# Mutating an antibody Fv against a Bradyrhizobium DNA methyltransferase

The target is an adenine-specific, site-specific DNA methyltransferase from Bradyrhizobium, possibly a single domain of it. The site is a mostly helical surface that mixes hydrophobic, polar and charged side chains.

Target sequence: MTNTDLIEQSFAIAWSVLERTGELGEPNWSANFLLDEIIERFRCGERRRLVLSNYAIDAYRRQPIKLVS

Starting Fv: VH: QVQLQQSGAELVKPGASVKLSCTPSGFTITDVPIQWVKQRPEQGLEWIGRIDPKKGDTKYDPKFQGKATITADTSSNTAYLQLSSLTSEDTAVYYCASGDGLYGNDYAFAYWGQGTTVTVSS VL: DIEMTQSPSSLGVSVGEKVTMSCKSSQNSQSSRKKSNRLAWYQQKPGQSPKLLIYWEFLQASGVPDRFTGTGSGTDFTLTISSVKAEDLAVYYCQQGTDYSSTFGAGTKLELK

A model of the two together, with the target as the first chain:
Amino acid sequence: MTNTDLIEQSFAIAWSVLERTGELGEPNWSANFLLDEIIERFRCGERRRLVLSNYAIDAYRRQPIKLVS
Amino acid sequence: QVQLQQSGAELVKPGASVKLSCTPSGFTITDVPIQWVKQRPEQGLEWIGRIDPKKGDTKYDPKFQGKATITADTSSNTAYLQLSSLTSEDTAVYYCASGDGLYGNDYAFAYWGQGTTVTVSS
Amino acid sequence: DIEMTQSPSSLGVSVGEKVTMSCKSSQNSQSSRKKSNRLAWYQQKPGQSPKLLIYWEFLQASGVPDRFTGTGSGTDFTLTISSVKAEDLAVYYCQQGTDYSSTFGAGTKLELK
């Protein structure tokens, strides 16, 4: 699995979870936020797909203001 | 397979207008913004602007305000670039491009059309 | 208004050499320390459309050979080709996107010595 595949799959998992629960706000902001969190954790050495996706989901849920979808 | 099919070459006179088209296959233009890029002969790439057909909004580089008009027709799955008041500086290849749409990577142009050559000559 | 400065404008190489080329942004995204830069690299061979090589500073696009790597921090970015092949002779463009705009560098032309 390439680094690109890992990051994209981790993003897709996080996106799907938040979409299914109705938590996603404005799509462009949300996608950039989630990718930025995943990439940051990846740069710190994390390589486990579900850990990356859960990190991003947890970070997203802590945001005080999101645009309603 | 994703492809962006562009309209054919244009030979036009100074002062005229031209309307170029870009028709994706493999996705619907409401799935991802369509970008337009200019490249003069033996010169670099210049971003012109984009349209997000889902939201109906457009963005333009300030250099192209008043020169370019980007539109889309969702019924024909086609985006358009209109160039007005043509001069020799508008002689270029014009590309349409798009991101992959799935991950919010609109800025990274994964797909490119074949380009349309516009030649402005008297 | 982001300006992208690429250097060098052209670069002569032999097959098998390692090459690096530079791209500098006039502005950093200062609004978040956590955000990675939306920085991409493209390859354009004569008579062809540009091809996406790298995005998010270091992520290889699908089908891109491993010899192409991107690195960067802040406003300074580098594309490296670990061992140049004849098919890599092209112009390389960097590009930075924002929510409002996109800006290309002027390009670095990779030529045979």

All structures and outcomes here are computed, and none comes from an experiment. Numbering is sequential along each chain. Antibody residues are labelled heavy or light, and unlabelled residues belong to the target. Each variant is compared with the baseline, the best design so far. The first baseline is the starting Fv, which cannot be placed reliably on the target.

## 1. Light p.Lys34Asn + light p.Ser36Trp

Neither of these CDR-L1 residues has an assignable contact at the start. The variant underperforms in silico. Its placement is also uncertain, so the effects of removing a charge and adding a bulky ring cannot be traced.

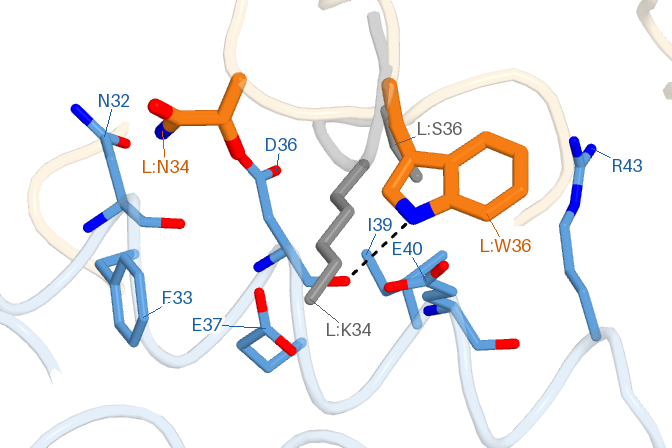
Light p.Lys34Asn + light p.Ser36Trp with target Asn32, Asp36 and Glu40, showing old side chains in gray, new ones in orange and target residues in blue. These views use one predicted model apiece and draw its polar contacts as dashes; a bond that most other predictions lack is treated as absent in the text.

## 2. Heavy p.Leu102Pro + light p.Tyr55Pro

Prolines replace a CDR-H3 leucine and a framework tyrosine, both without known partners. The modelled interaction gets weaker. No reliable pose emerges, though proline may strain the backbone at either position.

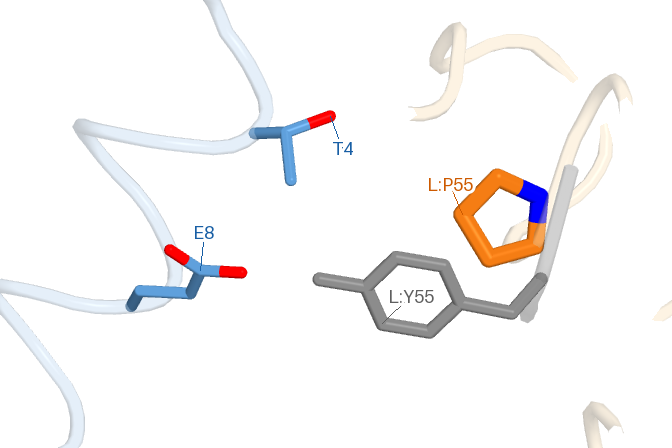
Light p.Tyr55Pro with target Thr4 and Glu8.

## 3. Light p.Arg38Val + light p.Leu59Asn

CDR-L1 loses a charge and CDR-L2 a hydrophobic side chain, neither with defined contacts. This is a poorer predicted binder. Its orientation remains unresolved, leaving the cause open.

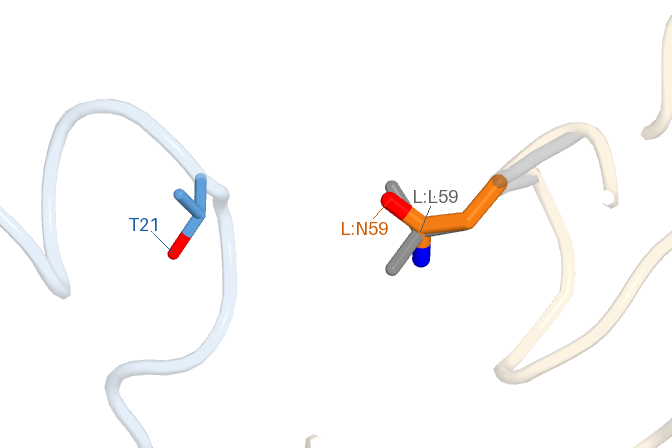
Light p.Leu59Asn with target Thr21, the old binder superposed on the new pose.

## 4. Light p.Arg38Trp

The same arginine, still without a known partner, becomes tryptophan. Alone, this mutation underperforms in silico. There is again no dependable interface to explain why.

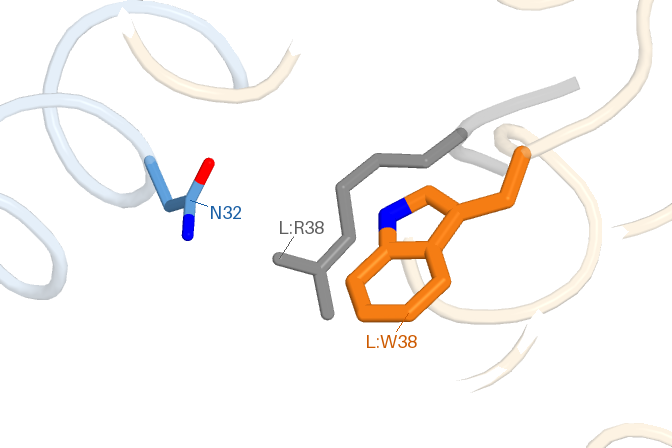
Light p.Arg38Trp with target Asn32.

## 5. Heavy p.Gly104Tyr

This CDR-H3 glycine has no side chain and no established contact. With tyrosine in its place, the modelled interaction gets stronger, and the variant becomes the baseline.

The Fv now has a defined pose, with heavy Tyr104 resting against Phe11, Ala31, Asn32 and Leu35. The ring probably anchors the loop by covering a largely hydrophobic patch that glycine cannot fill.

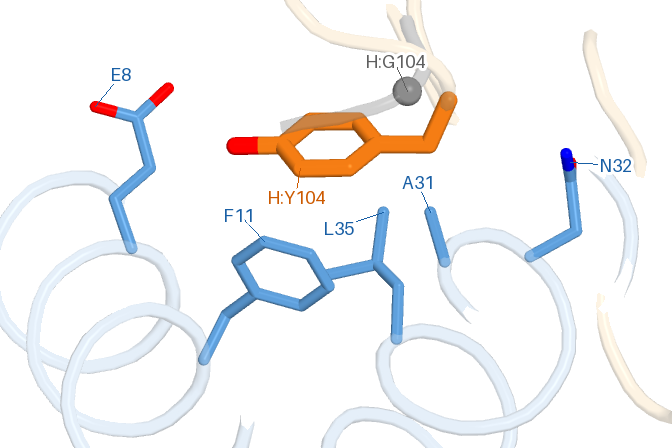
Heavy p.Gly104Tyr with target Phe11, Ala31, Asn32 and Leu35.

## 6. Light p.Tyr55Thr + light p.Phe58Ile

Light Tyr55 hydrogen-bonds to Glu8, while light Phe58 in CDR-L2 lies against Ile7, Ile39, Phe42 and Arg43. The variant outperforms the baseline by a wide margin in silico, and both mutations are carried forward.

Light Thr55 makes no persistent contact, and light Ile58 retains only Phe42. These losses do not explain the gain. A smaller residue might let the loop settle more comfortably, but neither mutation is tested alone.

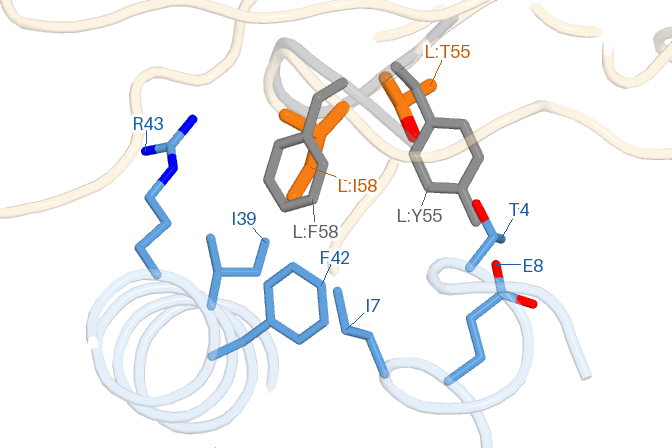
Light p.Tyr55Thr + light p.Phe58Ile with target Glu8, Ile7, Ile39 and Phe42.

## 7. Light p.Lys35Arg + light p.Gln60Thr

Light Lys35 leans on Asp36 and forms a salt bridge with Glu37, and light Gln60 has a backbone hydrogen bond with Thr4. The result is a much poorer predicted binder.

Light Thr60 keeps that bond, while light Arg35 moves the salt bridge to Asp36. Heavy Tyr103 also loses its backbone hydrogen bond with Asn28, suggesting that the disturbance reaches across the interface.

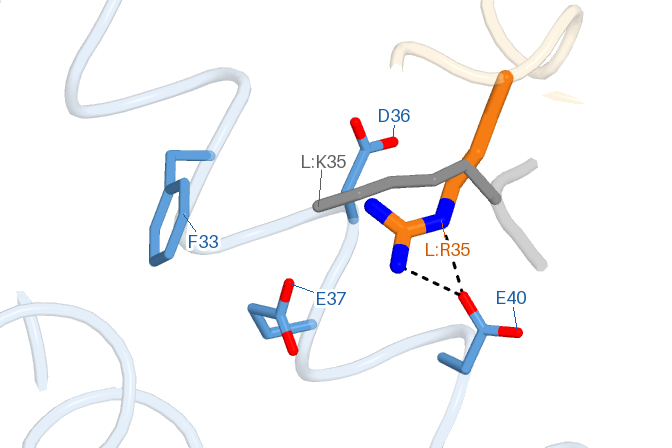
Light p.Lys35Arg with target Asp36 and Glu37.

## 8. Heavy p.Tyr103Lys + heavy p.Tyr104Gly

Heavy Tyr103 contacts Trp15, Pro27 and Asn28, with a backbone hydrogen bond to the last. Heavy Tyr104 covers Phe11, Ala31 and Leu35. Replacing both makes the modelled interaction far weaker. The pose becomes indeterminate, plausibly because CDR-H3 loses so much aromatic packing at once.

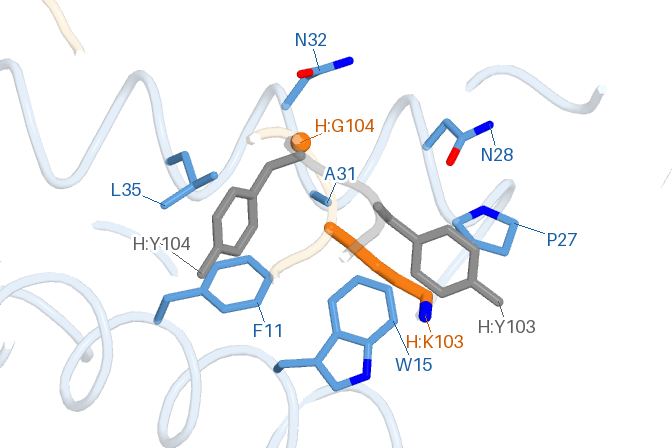
Heavy p.Tyr103Lys + heavy p.Tyr104Gly with target Phe11, Trp15, Pro27 and Leu35.

## 9. Light p.Trp56Lys + light p.Gln60Val

Light Trp56 in CDR-L2 spans Asn32, Leu35, Asp36 and Ile39, and light Gln60 has its backbone bond with Thr4. Predicted binding is essentially unchanged, and the baseline stays.

Light Lys56 still touches Leu35, hydrogen-bonds to Asn32 and forms a salt bridge with Asp36, while light Val60 preserves the Thr4 bond. Heavy Tyr103 gains contact with Ala31, and heavy Tyr104 with Asn32. The new interactions may offset the lost ring.

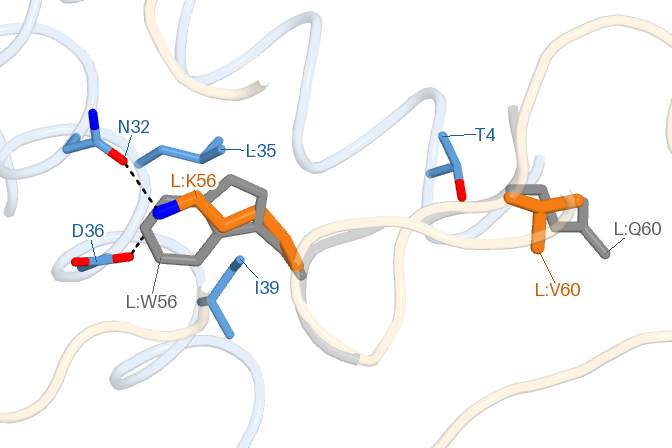
Light p.Trp56Lys + light p.Gln60Val with target Thr4, Asn32, Leu35 and Asp36.

## 10. Heavy p.Tyr103Leu + light p.Gln60Tyr

The outgoing heavy tyrosine sits against Trp15, Pro27 and Asn28, and the light glutamine bonds to Thr4. In silico, the variant underperforms badly and can no longer be positioned with confidence. Leucine may be a poor substitute for a flat ring, although the added bulk at light position 60 could also be responsible.

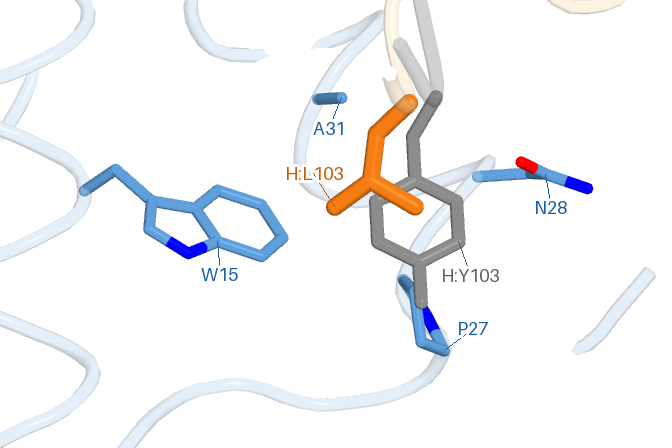
Heavy p.Tyr103Leu with target Trp15, Pro27 and Asn28.

## 11. Heavy p.Tyr103Lys + light p.Arg38Phe

Heavy Tyr103 has the same contacts as before, and light Arg38 only grazes Asn32. The modelled interaction gets much weaker.

The Fv shifts, heavy Lys103 merely brushes Trp15 and Pro27, and light Phe38 finds no lasting partner. Light Trp56 also leaves Asp36. Lost ring packing is a likely contributor, though the two mutations are not separated.

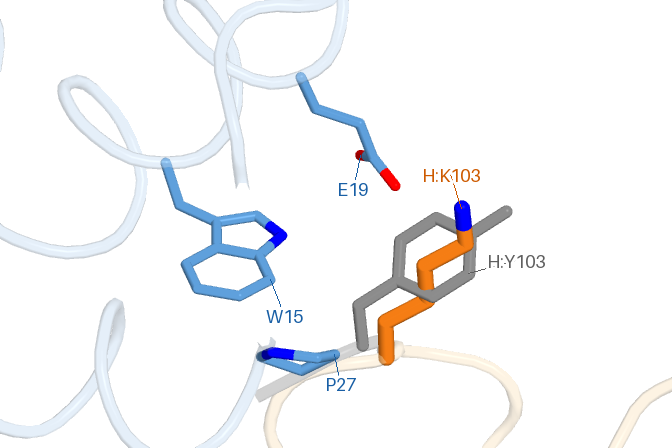
Heavy p.Tyr103Lys with target Trp15 and Pro27, the old binder superposed on the new pose.

## 12. Heavy p.Tyr104Arg

Arginine replaces the ring covering Phe11, Ala31 and Leu35. This single mutation gives a far poorer predicted binder.

Heavy Arg104 keeps Ala31 and Leu35 and forms a salt bridge with Glu8, but loses Phe11. A charge pair apparently cannot make up for aromatic packing on this patch.

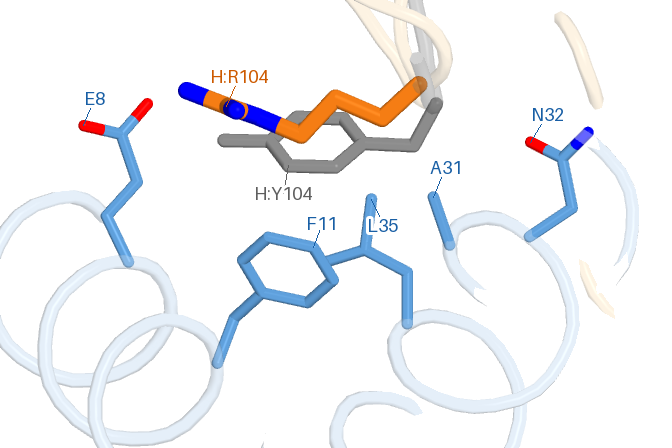
Heavy p.Tyr104Arg with target Glu8, Phe11, Ala31 and Leu35.

## 13. Heavy p.Leu102Arg + light p.Thr55Tyr

Neither outgoing residue touches the target consistently, and the light mutation restores the starting tyrosine. The variant outperforms in silico and becomes the baseline.

Heavy Arg102 forms a salt bridge with Glu8, and light Tyr55 hydrogen-bonds to the same carboxylate. Heavy Tyr104 adds a hydrogen bond to Glu8 and contact with Asn32, while light Ser36 gains a hydrogen bond to Asp36. Unlike variant 12, this pair engages Glu8 while keeping the ring on Phe11, which may explain the gain.

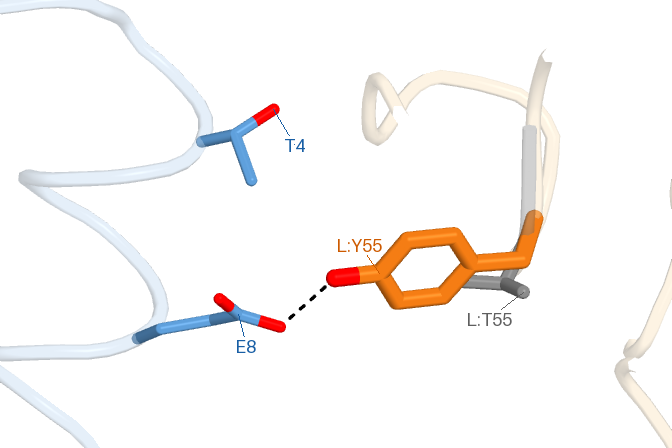
Light p.Thr55Tyr with target Thr4 and Glu8.

## 14. Light p.Tyr55Val + light p.Leu59Arg

Light Tyr55 bonds to Glu8, and light Leu59 nestles against Thr4, Ile7 and Ile39. The modelled interaction weakens sharply, and no trustworthy pose remains. Because the valine-sized threonine was tolerated at light position 55, a charge facing the target's isoleucines is the likelier cause, though this is not isolated.

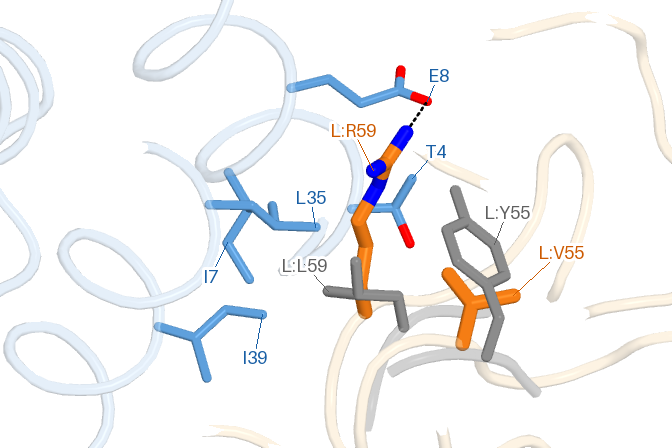
Light p.Tyr55Val + light p.Leu59Arg with target Thr4, Ile7, Glu8 and Ile39.

## 15. Light p.Lys34Arg

Light Lys34 lies alongside Asp36. With arginine there, the design performs about equally in silico, and the mutation is not kept. The Asp36 contact persists and light Lys35 gains a salt bridge with Glu37, so either long, basic side chain seems adequate.

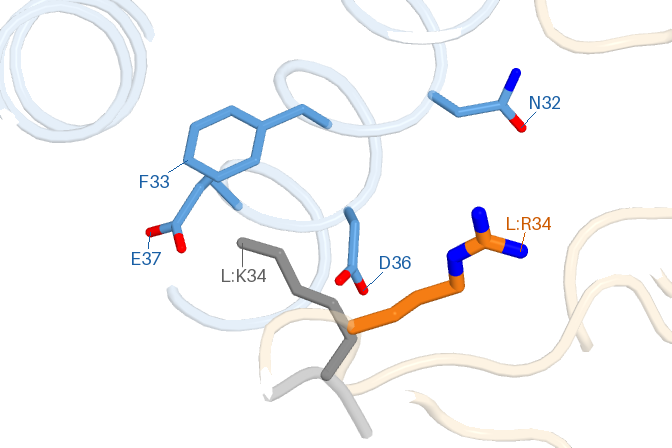
Light p.Lys34Arg with target Asp36 and Glu37.

## 16. Heavy p.Tyr103Arg + heavy p.Tyr104Gly

These tyrosines together cover the surface from Trp15 and Pro27 to Phe11 and Leu35, and bond to Asn28 and Glu8. Without them, the Fv is a much poorer predicted binder. It has no settled pose, suggesting that the salt bridge from heavy Arg102 cannot stand in for the rings.

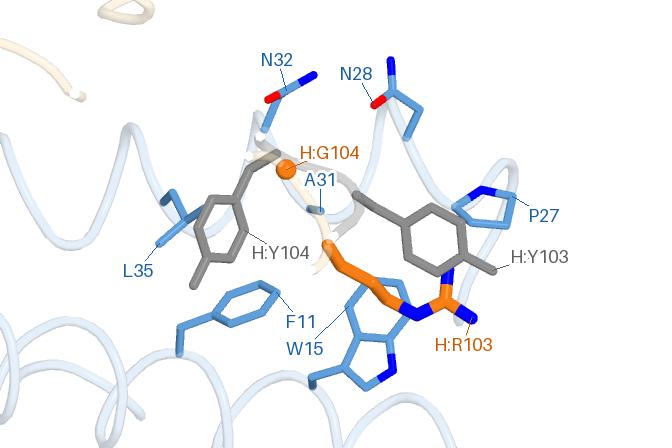
Heavy p.Tyr103Arg + heavy p.Tyr104Gly with target Phe11, Trp15, Pro27 and Leu35.

## 17. Heavy p.Tyr104Phe + light p.Glu57Tyr

Heavy Tyr104 combines its packing with a hydrogen bond to Glu8, and light Glu57 in CDR-L2 forms a salt bridge with Arg43. The variant underperforms in silico.

Heavy Phe104 keeps the packing but lacks the hydroxyl for Glu8. Light Tyr57 contacts Ile39 and Arg43, exchanging the salt bridge for a hydrogen bond. Light Ser36 stops bonding to Asp36, while light Asn37 starts, light Leu59 reaches Leu35, and light Gly72 gains a backbone bond with Arg43. The polar losses may outweigh these gains, but neither mutation can be singled out.

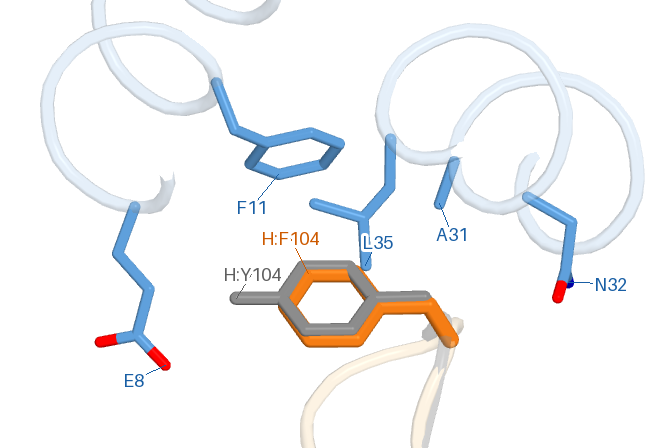
Heavy p.Tyr104Phe with target Glu8, Phe11 and Leu35.

## Best design and target preferences

Variant 13 is the best overall, a far better predicted binder than the start, with a confidently modelled interface. Its net changes are heavy p.Leu102Arg + heavy p.Gly104Tyr + light p.Phe58Ile.

Final Fv: VH: QVQLQQSGAELVKPGASVKLSCTPSGFTITDVPIQWVKQRPEQGLEWIGRIDPKKGDTKYDPKFQGKATITADTSSNTAYLQLSSLTSEDTAVYYCASGDGRYYNDYAFAYWGQGTTVTVSS VL: DIEMTQSPSSLGVSVGEKVTMSCKSSQNSQSSRKKSNRLAWYQQKPGQSPKLLIYWEILQASGVPDRFTGTGSGTDFTLTISSVKAEDLAVYYCQQGTDYSSTFGAGTKLELK

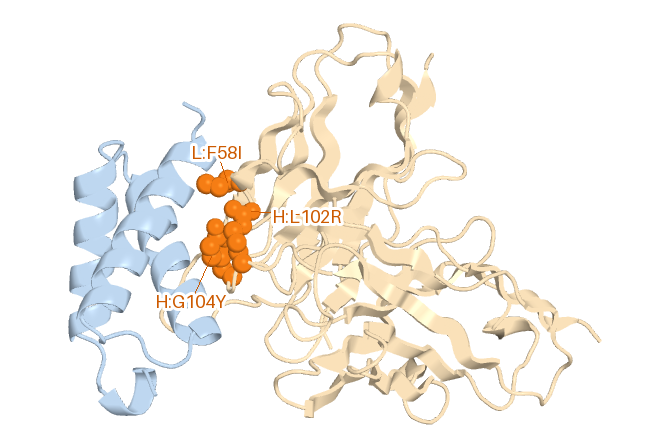
The final complex, with the target in pale blue, the binder in pale orange and side chains that differ from the start as orange spheres.

The predictions favor aromatic rings at the tip of CDR-H3: heavy Tyr103 on Trp15 and Pro27, and heavy Tyr104 on Phe11, Ala31 and Leu35. Heavy position 104 has the most direct evidence, since single mutations isolate it. In CDR-L2, they favor aliphatic light Ile58 against Phe42 and light Leu59 against Ile7 and Ile39.

Around this packing, the preferred model supplies complementary charges and hydrogen bonds. Heavy Arg102, heavy Tyr104 and light Tyr55 converge on Glu8, light Ser36 bonds to Asp36, and light Glu57 pairs with Arg43. Heavy Lys55 with Glu26 and heavy Asp106 with Asn28 also appear, but are untested. Light position 34 accepts lysine or arginine, and light positions 56 and 60 tolerate lysine and valine together.

The predictions argue against trading either CDR-H3 ring for a charged or smaller residue and, less firmly, against a charge at light position 59. A new salt bridge is best sought where it leaves the hydrophobic packing intact.